# Shaping a nanobody against a helical patch on a bacterial toxin

How do you cover a greasy surface without stranding the charges around it? The target, a toxin from Pseudomonadota, offers a largely helical site where small and aliphatic side chains lie among acids, an arginine and a histidine. Burying hydrocarbon is generally favorable, while burying a polar group without a partner is costly.

Target sequence: MTGERLCILRLTSQAEADLEEIWLYGESEWSAAQADRYVDGLMAVLNLLCDMPGIARERMEFRPLVRIHPSGSHLIIYRMEEGGNLDVLRILGGCQNWRRLLEVLE

Starting nanobody (VHH): QVQLQESGGGLVQAGGSLRLSCAASGSTSGIQFIGWYRQAPGKQRELVAVIYDGEPHYADSVKGRFTISRDNAKNTVYLQMDSLRPEDTAVYYCNAYSTLDGGQSYWGQGTQVTVSS

In silico complex, binder last:
Amino acid sequence: MTGERLCILRLTSQAEADLEEIWLYGESEWSAAQADRYVDGLMAVLNLLCDMPGIARERMEFRPLVRIHPSGSHLIIYRMEEGGNLDVLRILGGCQNWRRLLEVLE
Amino acid sequence: QVQLQESGGGLVQAGGSLRLSCAASGSTSGIQFIGWYRQAPGKQRELVAVIYDGEPHYADSVKGRFTISRDNAKNTVYLQMDSLRPEDTAVYYCNAYSTLDGGQSYWGQGTQVTVSS
């Protein structure tokens, strides 16, 4: 059955915590409504990546192999699993030392 | 506050071509990605082509046959569909995501493409 596989979006506990921190920062700096809209924008990009996983290429310099995609002020760090699931590993600020953080995953 | 209007659908024989248009109006300067989904009867909607971050991307099922392009002066996105097959028969929807005002997704009403064998 071609063309009908459903992509399932999954977040690690660290990625969920990253989203919570992003929301709390946005609420603190602007408003709950603005924080909601920003997080919704990140989710829209995640759904796009799930619908078309080839948008970002694998980064061969990391283990495990990951894809890194910018969205707004953040980097989405994810991988595609066999079976078509998209696993979000982290969502990190562009100014964070994300390379170091990736080397100490989980 | 983005309105999307599709046009260009119709009936075409296999091997033929169609060009779909999606005219965007309203507050279009914030569109982050824009593209085309399609939905055949009894099937889930699938992303066919998208322009994201200035780059076109395609589903494997249409690579080499479909071309997405954008005319910024007209705020219009096109889907050139060549070498059409009966399995391309679907309602085609334009979809855009805009970051303006904190972000929203917008959909057109769809245009029917029917490819006869």

Numbering is sequential along each chain rather than by an antibody scheme, and every substitution is in the binder. All structures and effects on binding here are computed estimates that no experiment has checked.

At the outset, the binder's Phe33, Val50 and Tyr52 gather around the target's Leu48, and its Tyr97 lies against the target's Ala44. From the framework, Tyr37 hydrogen-bonds to the target's Asp51, and Leu47 meets the target's Asp51 and Met52. Each design is built on and compared with the current lead, initially the starting nanobody.

## The binder's aromatic side chains

Q: What happens on changing phenylalanine 33 to tyrosine and tyrosine 52 to histidine?

A: The design ranks far worse. In the current lead, Phe33 of CDR1 covers the target's Ala44 and Leu48, while Tyr52 of CDR2 contacts its Val45 and Leu48 and hydrogen-bonds to its His69. The variant has no reliable placement. Both substitutions bring polarity toward hydrocarbon, and either could be responsible.

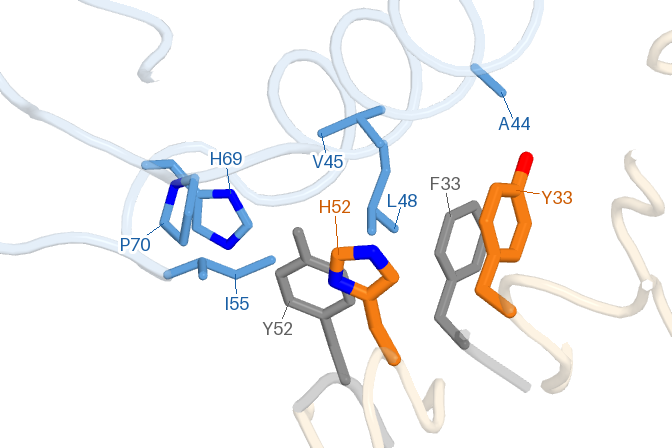
Phenylalanine 33 to tyrosine and tyrosine 52 to histidine near the target's Ala44, Leu48 and His69, with old side chains gray, new ones orange and target residues blue. Only one of the repeated predictions is pictured each time, with dashes for its possible hydrogen bonds; the text goes by what most predictions agree on, which may be fewer bonds.

Q: What about tyrosine 58 to valine, in CDR2?

A: This is predicted to be neutral. Ring and valine alike only graze the target's Met52, so there seems little to lose.

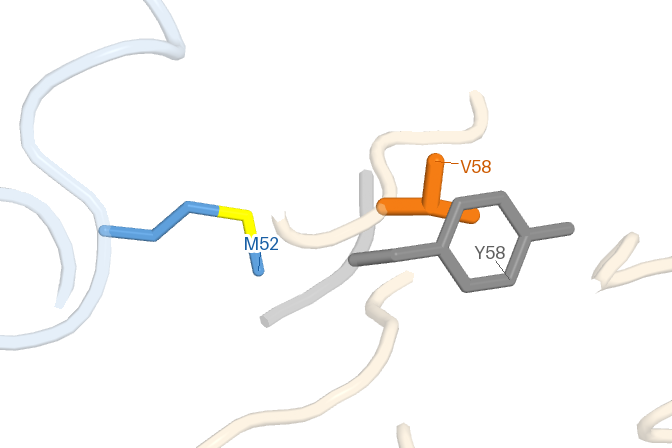
Tyrosine 58 to valine beside the target's Met52.

Q: Suppose we change phenylalanine 33 to leucine and tyrosine 52 to leucine?

A: The design is far inferior by the score. Two rings around the target's Leu48 are gone, and the binder docks uncertainly. Leucine is hydrophobic too, which suggests that size or shape matters at one or both positions.

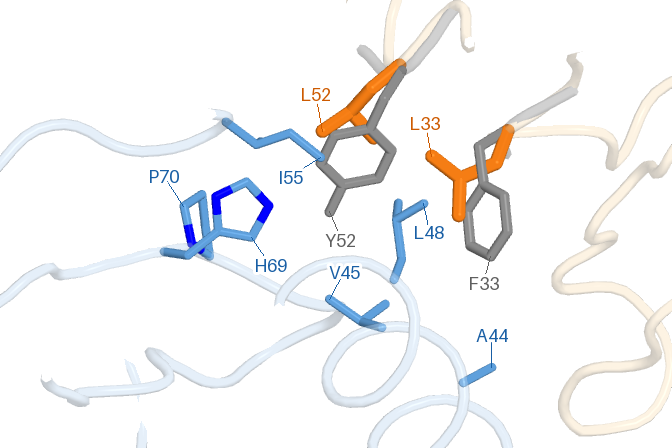
Both leucine substitutions, at 33 and 52, laid onto the earlier pose near the target's Ala44, Val45 and Leu48.

Q: How does tyrosine 97 to isoleucine fare, in CDR3?

A: It is predicted to be strongly deleterious. Tyr97 lies against the target's Ala44, whereas the variant yields no trustworthy complex. A shorter, branched side chain plausibly cannot cover so low a surface as a broad ring does.

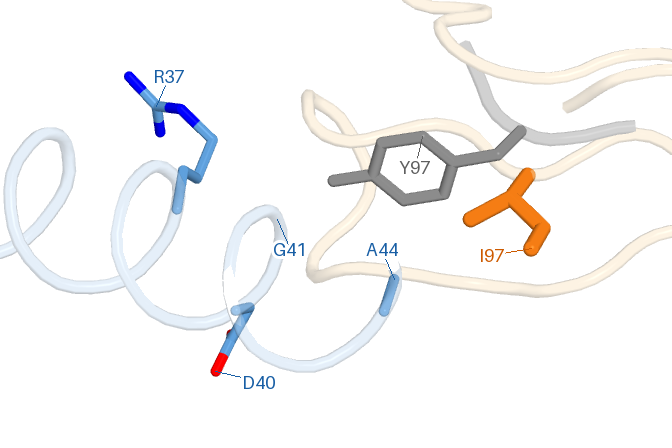
Tyrosine 97 to isoleucine near the target's Asp40, Gly41 and Ala44.

## The CDR3 loop

Q: What follows from reversing a charge, aspartate 101 to lysine?

A: The design ranks about the same. Neither side chain keeps a lasting contact with the target, which probably makes the charge unimportant.

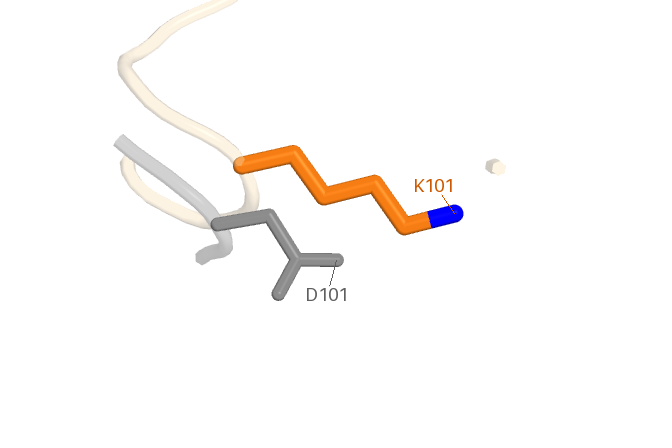
Aspartate 101 to lysine, with the old binder laid onto the new pose and no target residue close enough to draw.

Q: And aspartate 101 to isoleucine with glycine 102 to methionine?

A: This design ranks worse, and its placement is uncertain. Asp101 has no stable partner and Gly102 merely brushes the target's Arg37, so lost contacts hardly explain the result.

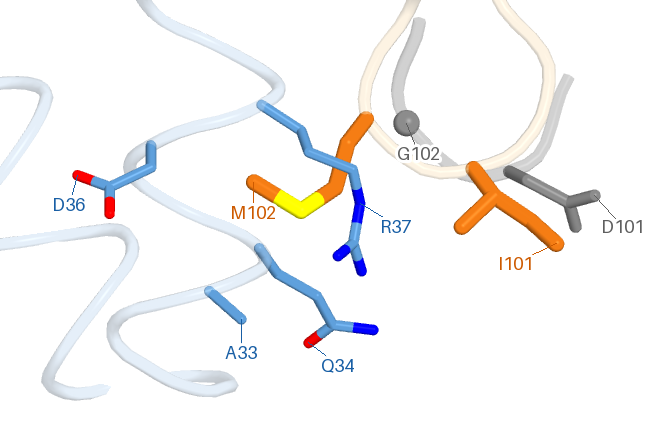
Aspartate 101 to isoleucine and glycine 102 to methionine, laid onto the earlier pose near the target's Asp36 and Arg37.

## CDR2 and the neighboring loops

Q: What does tyrosine 52 to lysine do on its own?

A: It ranks far worse. The ring that meets the target's Val45, Leu48 and His69 is removed, and no dependable arrangement emerges. A positive charge likely sits poorly against that largely nonpolar surface.

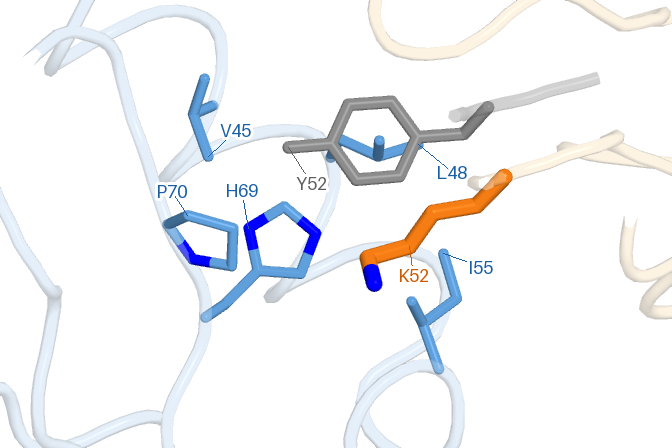
Tyrosine 52 to lysine near the target's Val45, Leu48 and His69.

Q: How about histidine 57 to tyrosine?

A: The substitution is predicted to be deleterious. His57 rests against the target's Ile55, while the tyrosine variant cannot be placed with confidence. The larger ring may not fit the space.

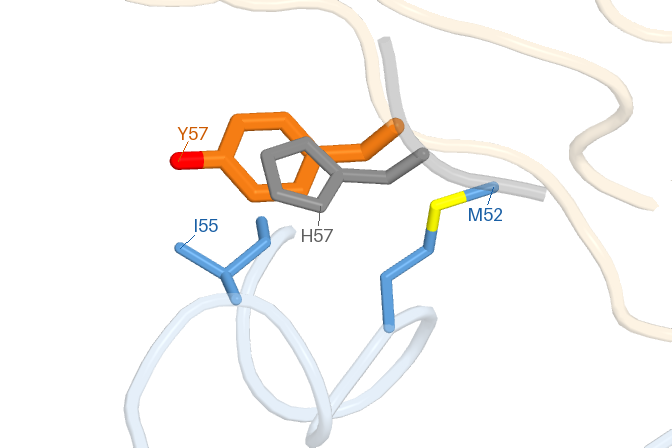
Histidine 57 to tyrosine beside the target's Met52 and Ile55.

Q: What if phenylalanine 33 to leucine is paired with tyrosine 52 to valine?

A: The result is far inferior by the score, with no convincing binding geometry. Smaller side chains may leave the target's Ala44, Val45 and Leu48 poorly covered. All three designs that alter Phe33 have also altered Tyr52, so the effects remain entangled.

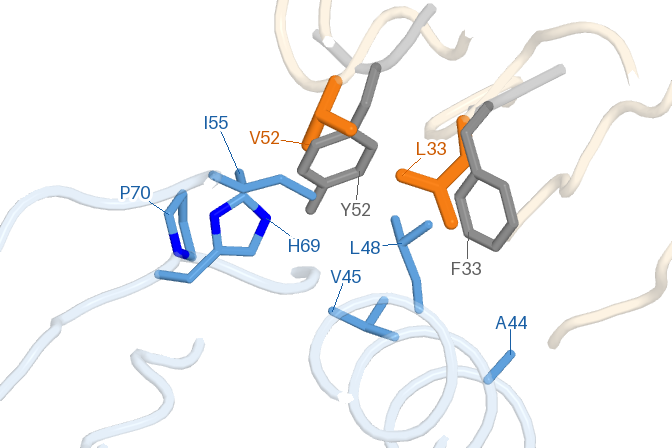
Phenylalanine 33 to leucine and tyrosine 52 to valine near the target's Ala44, Val45 and Leu48.

Q: What comes of removing a hydroxyl, tyrosine 58 to phenylalanine?

A: The score is essentially unchanged. Both rings only skim the target's Met52, and the hydroxyl appears dispensable.

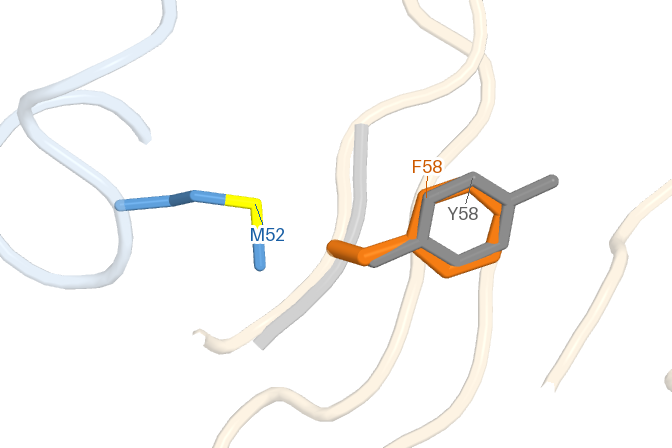
Tyrosine 58 to phenylalanine beside the target's Met52.

Q: Where do valine 50 to methionine and glycine 102 to glutamate take us?

A: The pair ranks far worse and leaves the docking unresolved. Val50 sits directly against the target's Leu48, whereas Gly102 hardly reaches its Arg37. Crowding by the longer methionine is a reasonable suspicion, though this design does not isolate it.

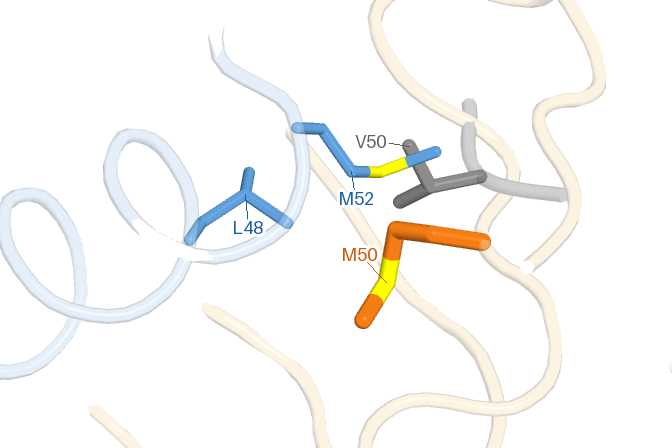
Valine 50 to methionine near the target's Leu48 and Met52.

## The rim of the interface

Q: What of tyrosine 58 to asparagine with glycine 102 to serine?

A: Together they are predicted to be neutral. Position 58 keeps its faint contact with the target's Met52, as does 102 with the target's Arg37. Both probably remain exposed enough to accept small polar groups.

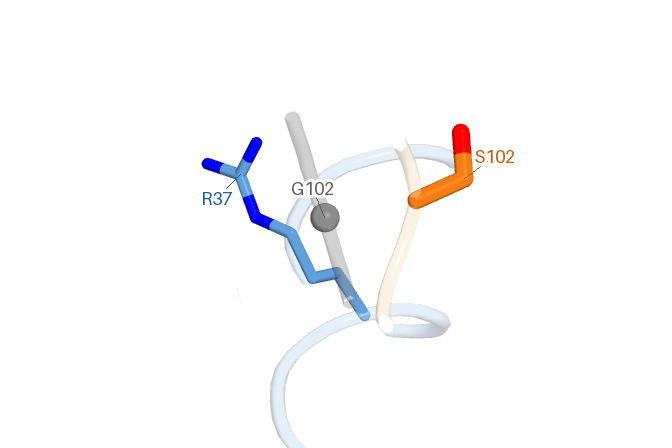
Glycine 102 to serine near the target's Arg37, with the old binder laid onto the new pose.

Q: And aspartate 101 to methionine with glycine 102 to aspartate?

A: The design ranks level with the current lead. Position 101 still has no regular partner, and 102 trades a glancing contact with the target's Arg37 for one with its Asp40. Nothing so far has been carried forward.

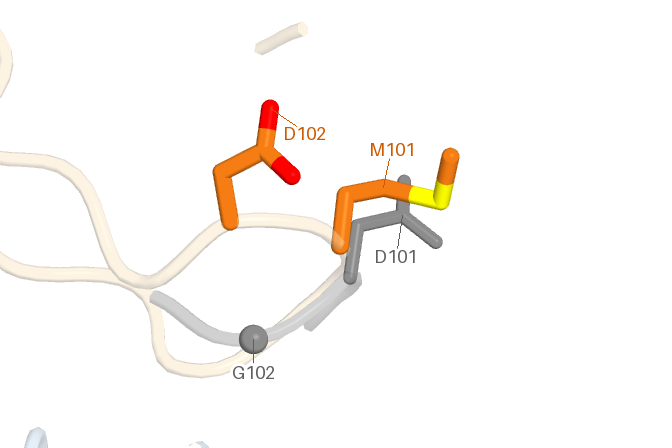
Aspartate 101 to methionine and glycine 102 to aspartate, with the old binder laid onto the new pose and no target residue close enough to draw.

## Around the target's Leu48

Q: How do tyrosine 52 to isoleucine and proline 56 to alanine compare?

A: This design ranks better and becomes the current lead. Ile52 keeps the contact with the target's Leu48 but gives up those with its Val45 and His69, hydrogen bond included. Neither residue at 56 holds a contact, so the contacts do not explain the gain. Isoleucine may fit well, or losing proline may relax CDR2. Unlike the leucine and valine designs, this one retains Phe33.

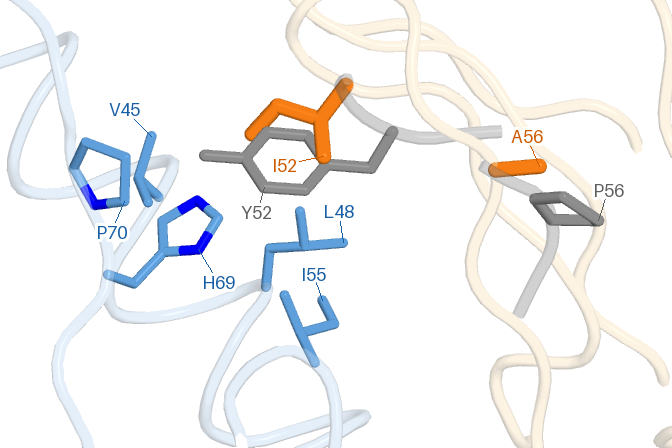
Tyrosine 52 to isoleucine and proline 56 to alanine near the target's Val45, Leu48 and His69.

Q: What happens with valine 50 to proline and tyrosine 58 to lysine?

A: They are predicted to be strongly deleterious, and the complex is no longer well defined. Val50 contacts the target's Leu48, while Tyr58 only grazes its Met52. Since 58 has tolerated three other residues, proline, which can disrupt a strand, is the likelier cause.

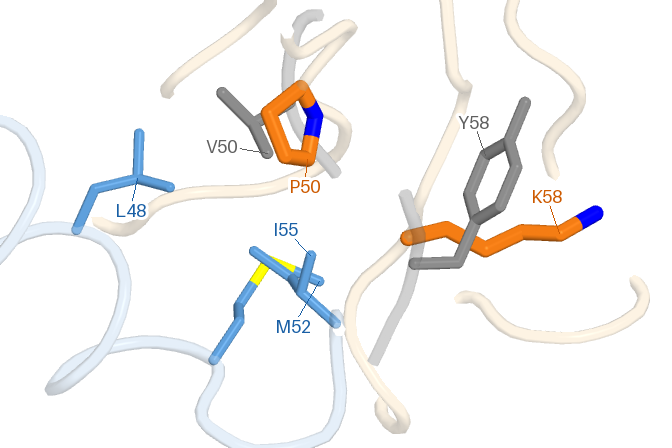
Valine 50 to proline and tyrosine 58 to lysine near the target's Leu48, Met52 and Ile55.

Q: What does phenylalanine 33 to tyrosine do alone?

A: It ranks far worse. In the current lead, Phe33 meets the target's Ala44, Val45 and Leu48; tyrosine keeps Ala44 and Leu48 but loses Val45. The only addition is a hydroxyl, which presumably finds too little room or no partner. It may also account for the first design's result.

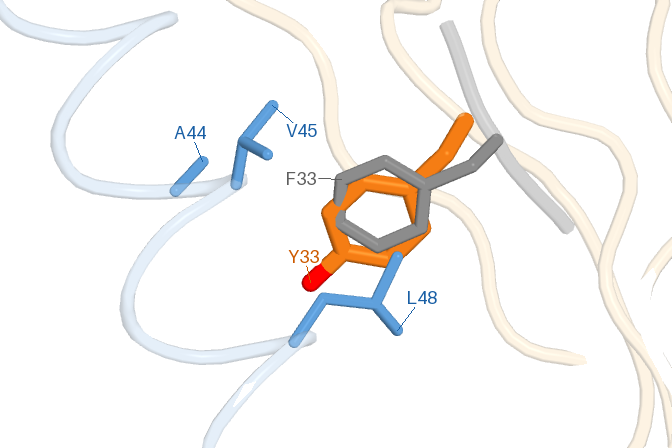
Phenylalanine 33 to tyrosine against the target's Ala44, Val45 and Leu48.

## The borders of the patch

Q: What about aspartate 53 to asparagine with glycine 102 to glutamate?

A: The design is superior by the score, and both substitutions are kept. Asp53 only brushes the target's Pro70, whereas Asn53 hydrogen-bonds to its backbone. An amide can donate to a carbonyl as a carboxylate cannot, a plausible but unisolated source of the gain. Glu102 loses glycine's faint contacts with the target's Arg37 and Asp40. Its presence here strengthens the earlier suspicion of methionine at 50.

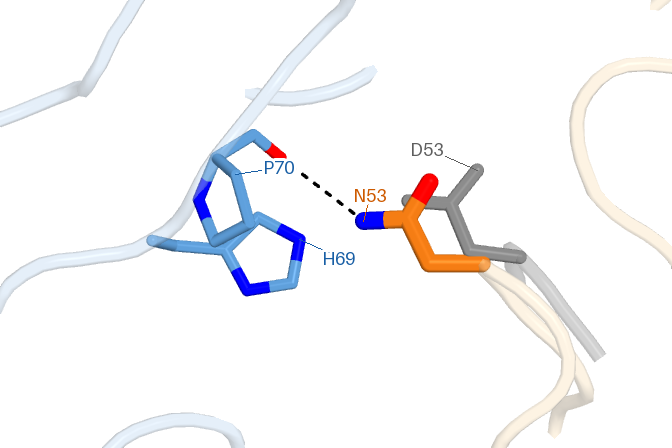
Aspartate 53 to asparagine near the target's His69 and Pro70.

Q: How does glutamine 32 to leucine fare, in CDR1?

A: It is predicted to be beneficial and joins the current lead. Gln32 lightly touches the target's Gly41, Val45 and Ser71, while Leu32 settles against Gly41 and Val45. Glycine leaves the helix surface open, and leucine likely covers it without burying a polar amide.

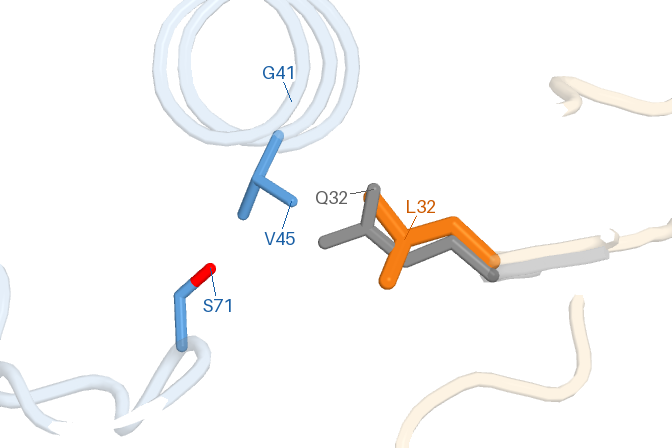
Glutamine 32 to leucine near the target's Gly41, Val45 and Ser71.

Q: What results from threonine 99 to valine with aspartate 101 to glycine?

A: The pair is predicted to be neutral and is not kept. Both original residues just reach the target's Arg37. Val99 does likewise, and the Gly101 backbone hydrogen-bonds to that arginine. An exposed hydrogen bond competes with water, which may be why it adds nothing evident.

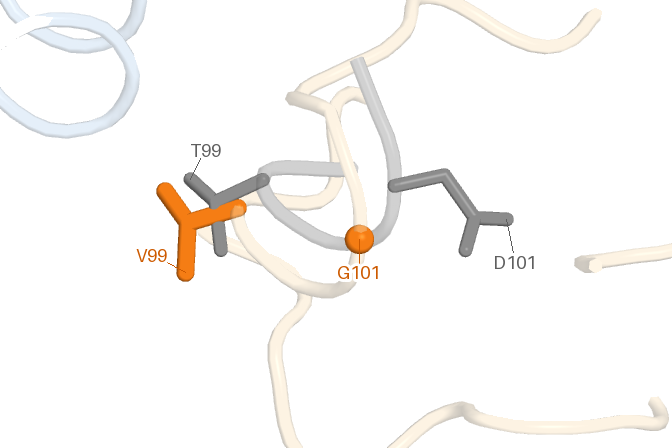
Threonine 99 to valine and aspartate 101 to glycine, with no target residue close enough to draw.

## What this surface asks of a binder

The best design carries Leu32, Ile52, Asn53, Ala56 and Glu102. It ranks far better than the start, and its interface is predicted with confidence.

Final sequence: QVQLQESGGGLVQAGGSLRLSCAASGSTSGILFIGWYRQAPGKQRELVAVIINGEAHYADSVKGRFTISRDNAKNTVYLQMDSLRPEDTAVYYCNAYSTLDEGQSYWGQGTQVTVSS

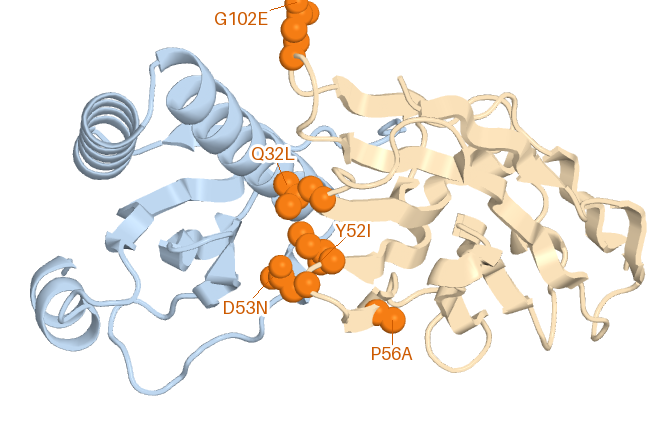
The whole final complex, with the target pale blue, the binder pale orange and side chains that differ from the start as orange spheres.

The predictions favor a closely fitted nonpolar cover over the target's Gly41, Ala44, Val45 and Leu48. On the binder, that means phenylalanine at 33, a broad ring such as tyrosine at 97, leucine at 32, compact valine at 50 and isoleucine at 52, which in the final model reaches the target's Val45 and His69 as well as Leu48.

Around this core, they favor keeping the binder's His57 against the target's Ile55 and a hydrogen-bond donor at 53 beside the target's Pro70 backbone. The framework's Tyr37, Gln44 and Leu47 also contact the target but are never varied. Binder positions 58, 101 and 102 accept several chemistries, although the bulky hydrophobic pair at 101 and 102 ranks worse.

The predictions argue against a hydroxyl at 33, lysine at 52, tyrosine at 57, isoleucine at 97 and, less directly, methionine or proline at 50.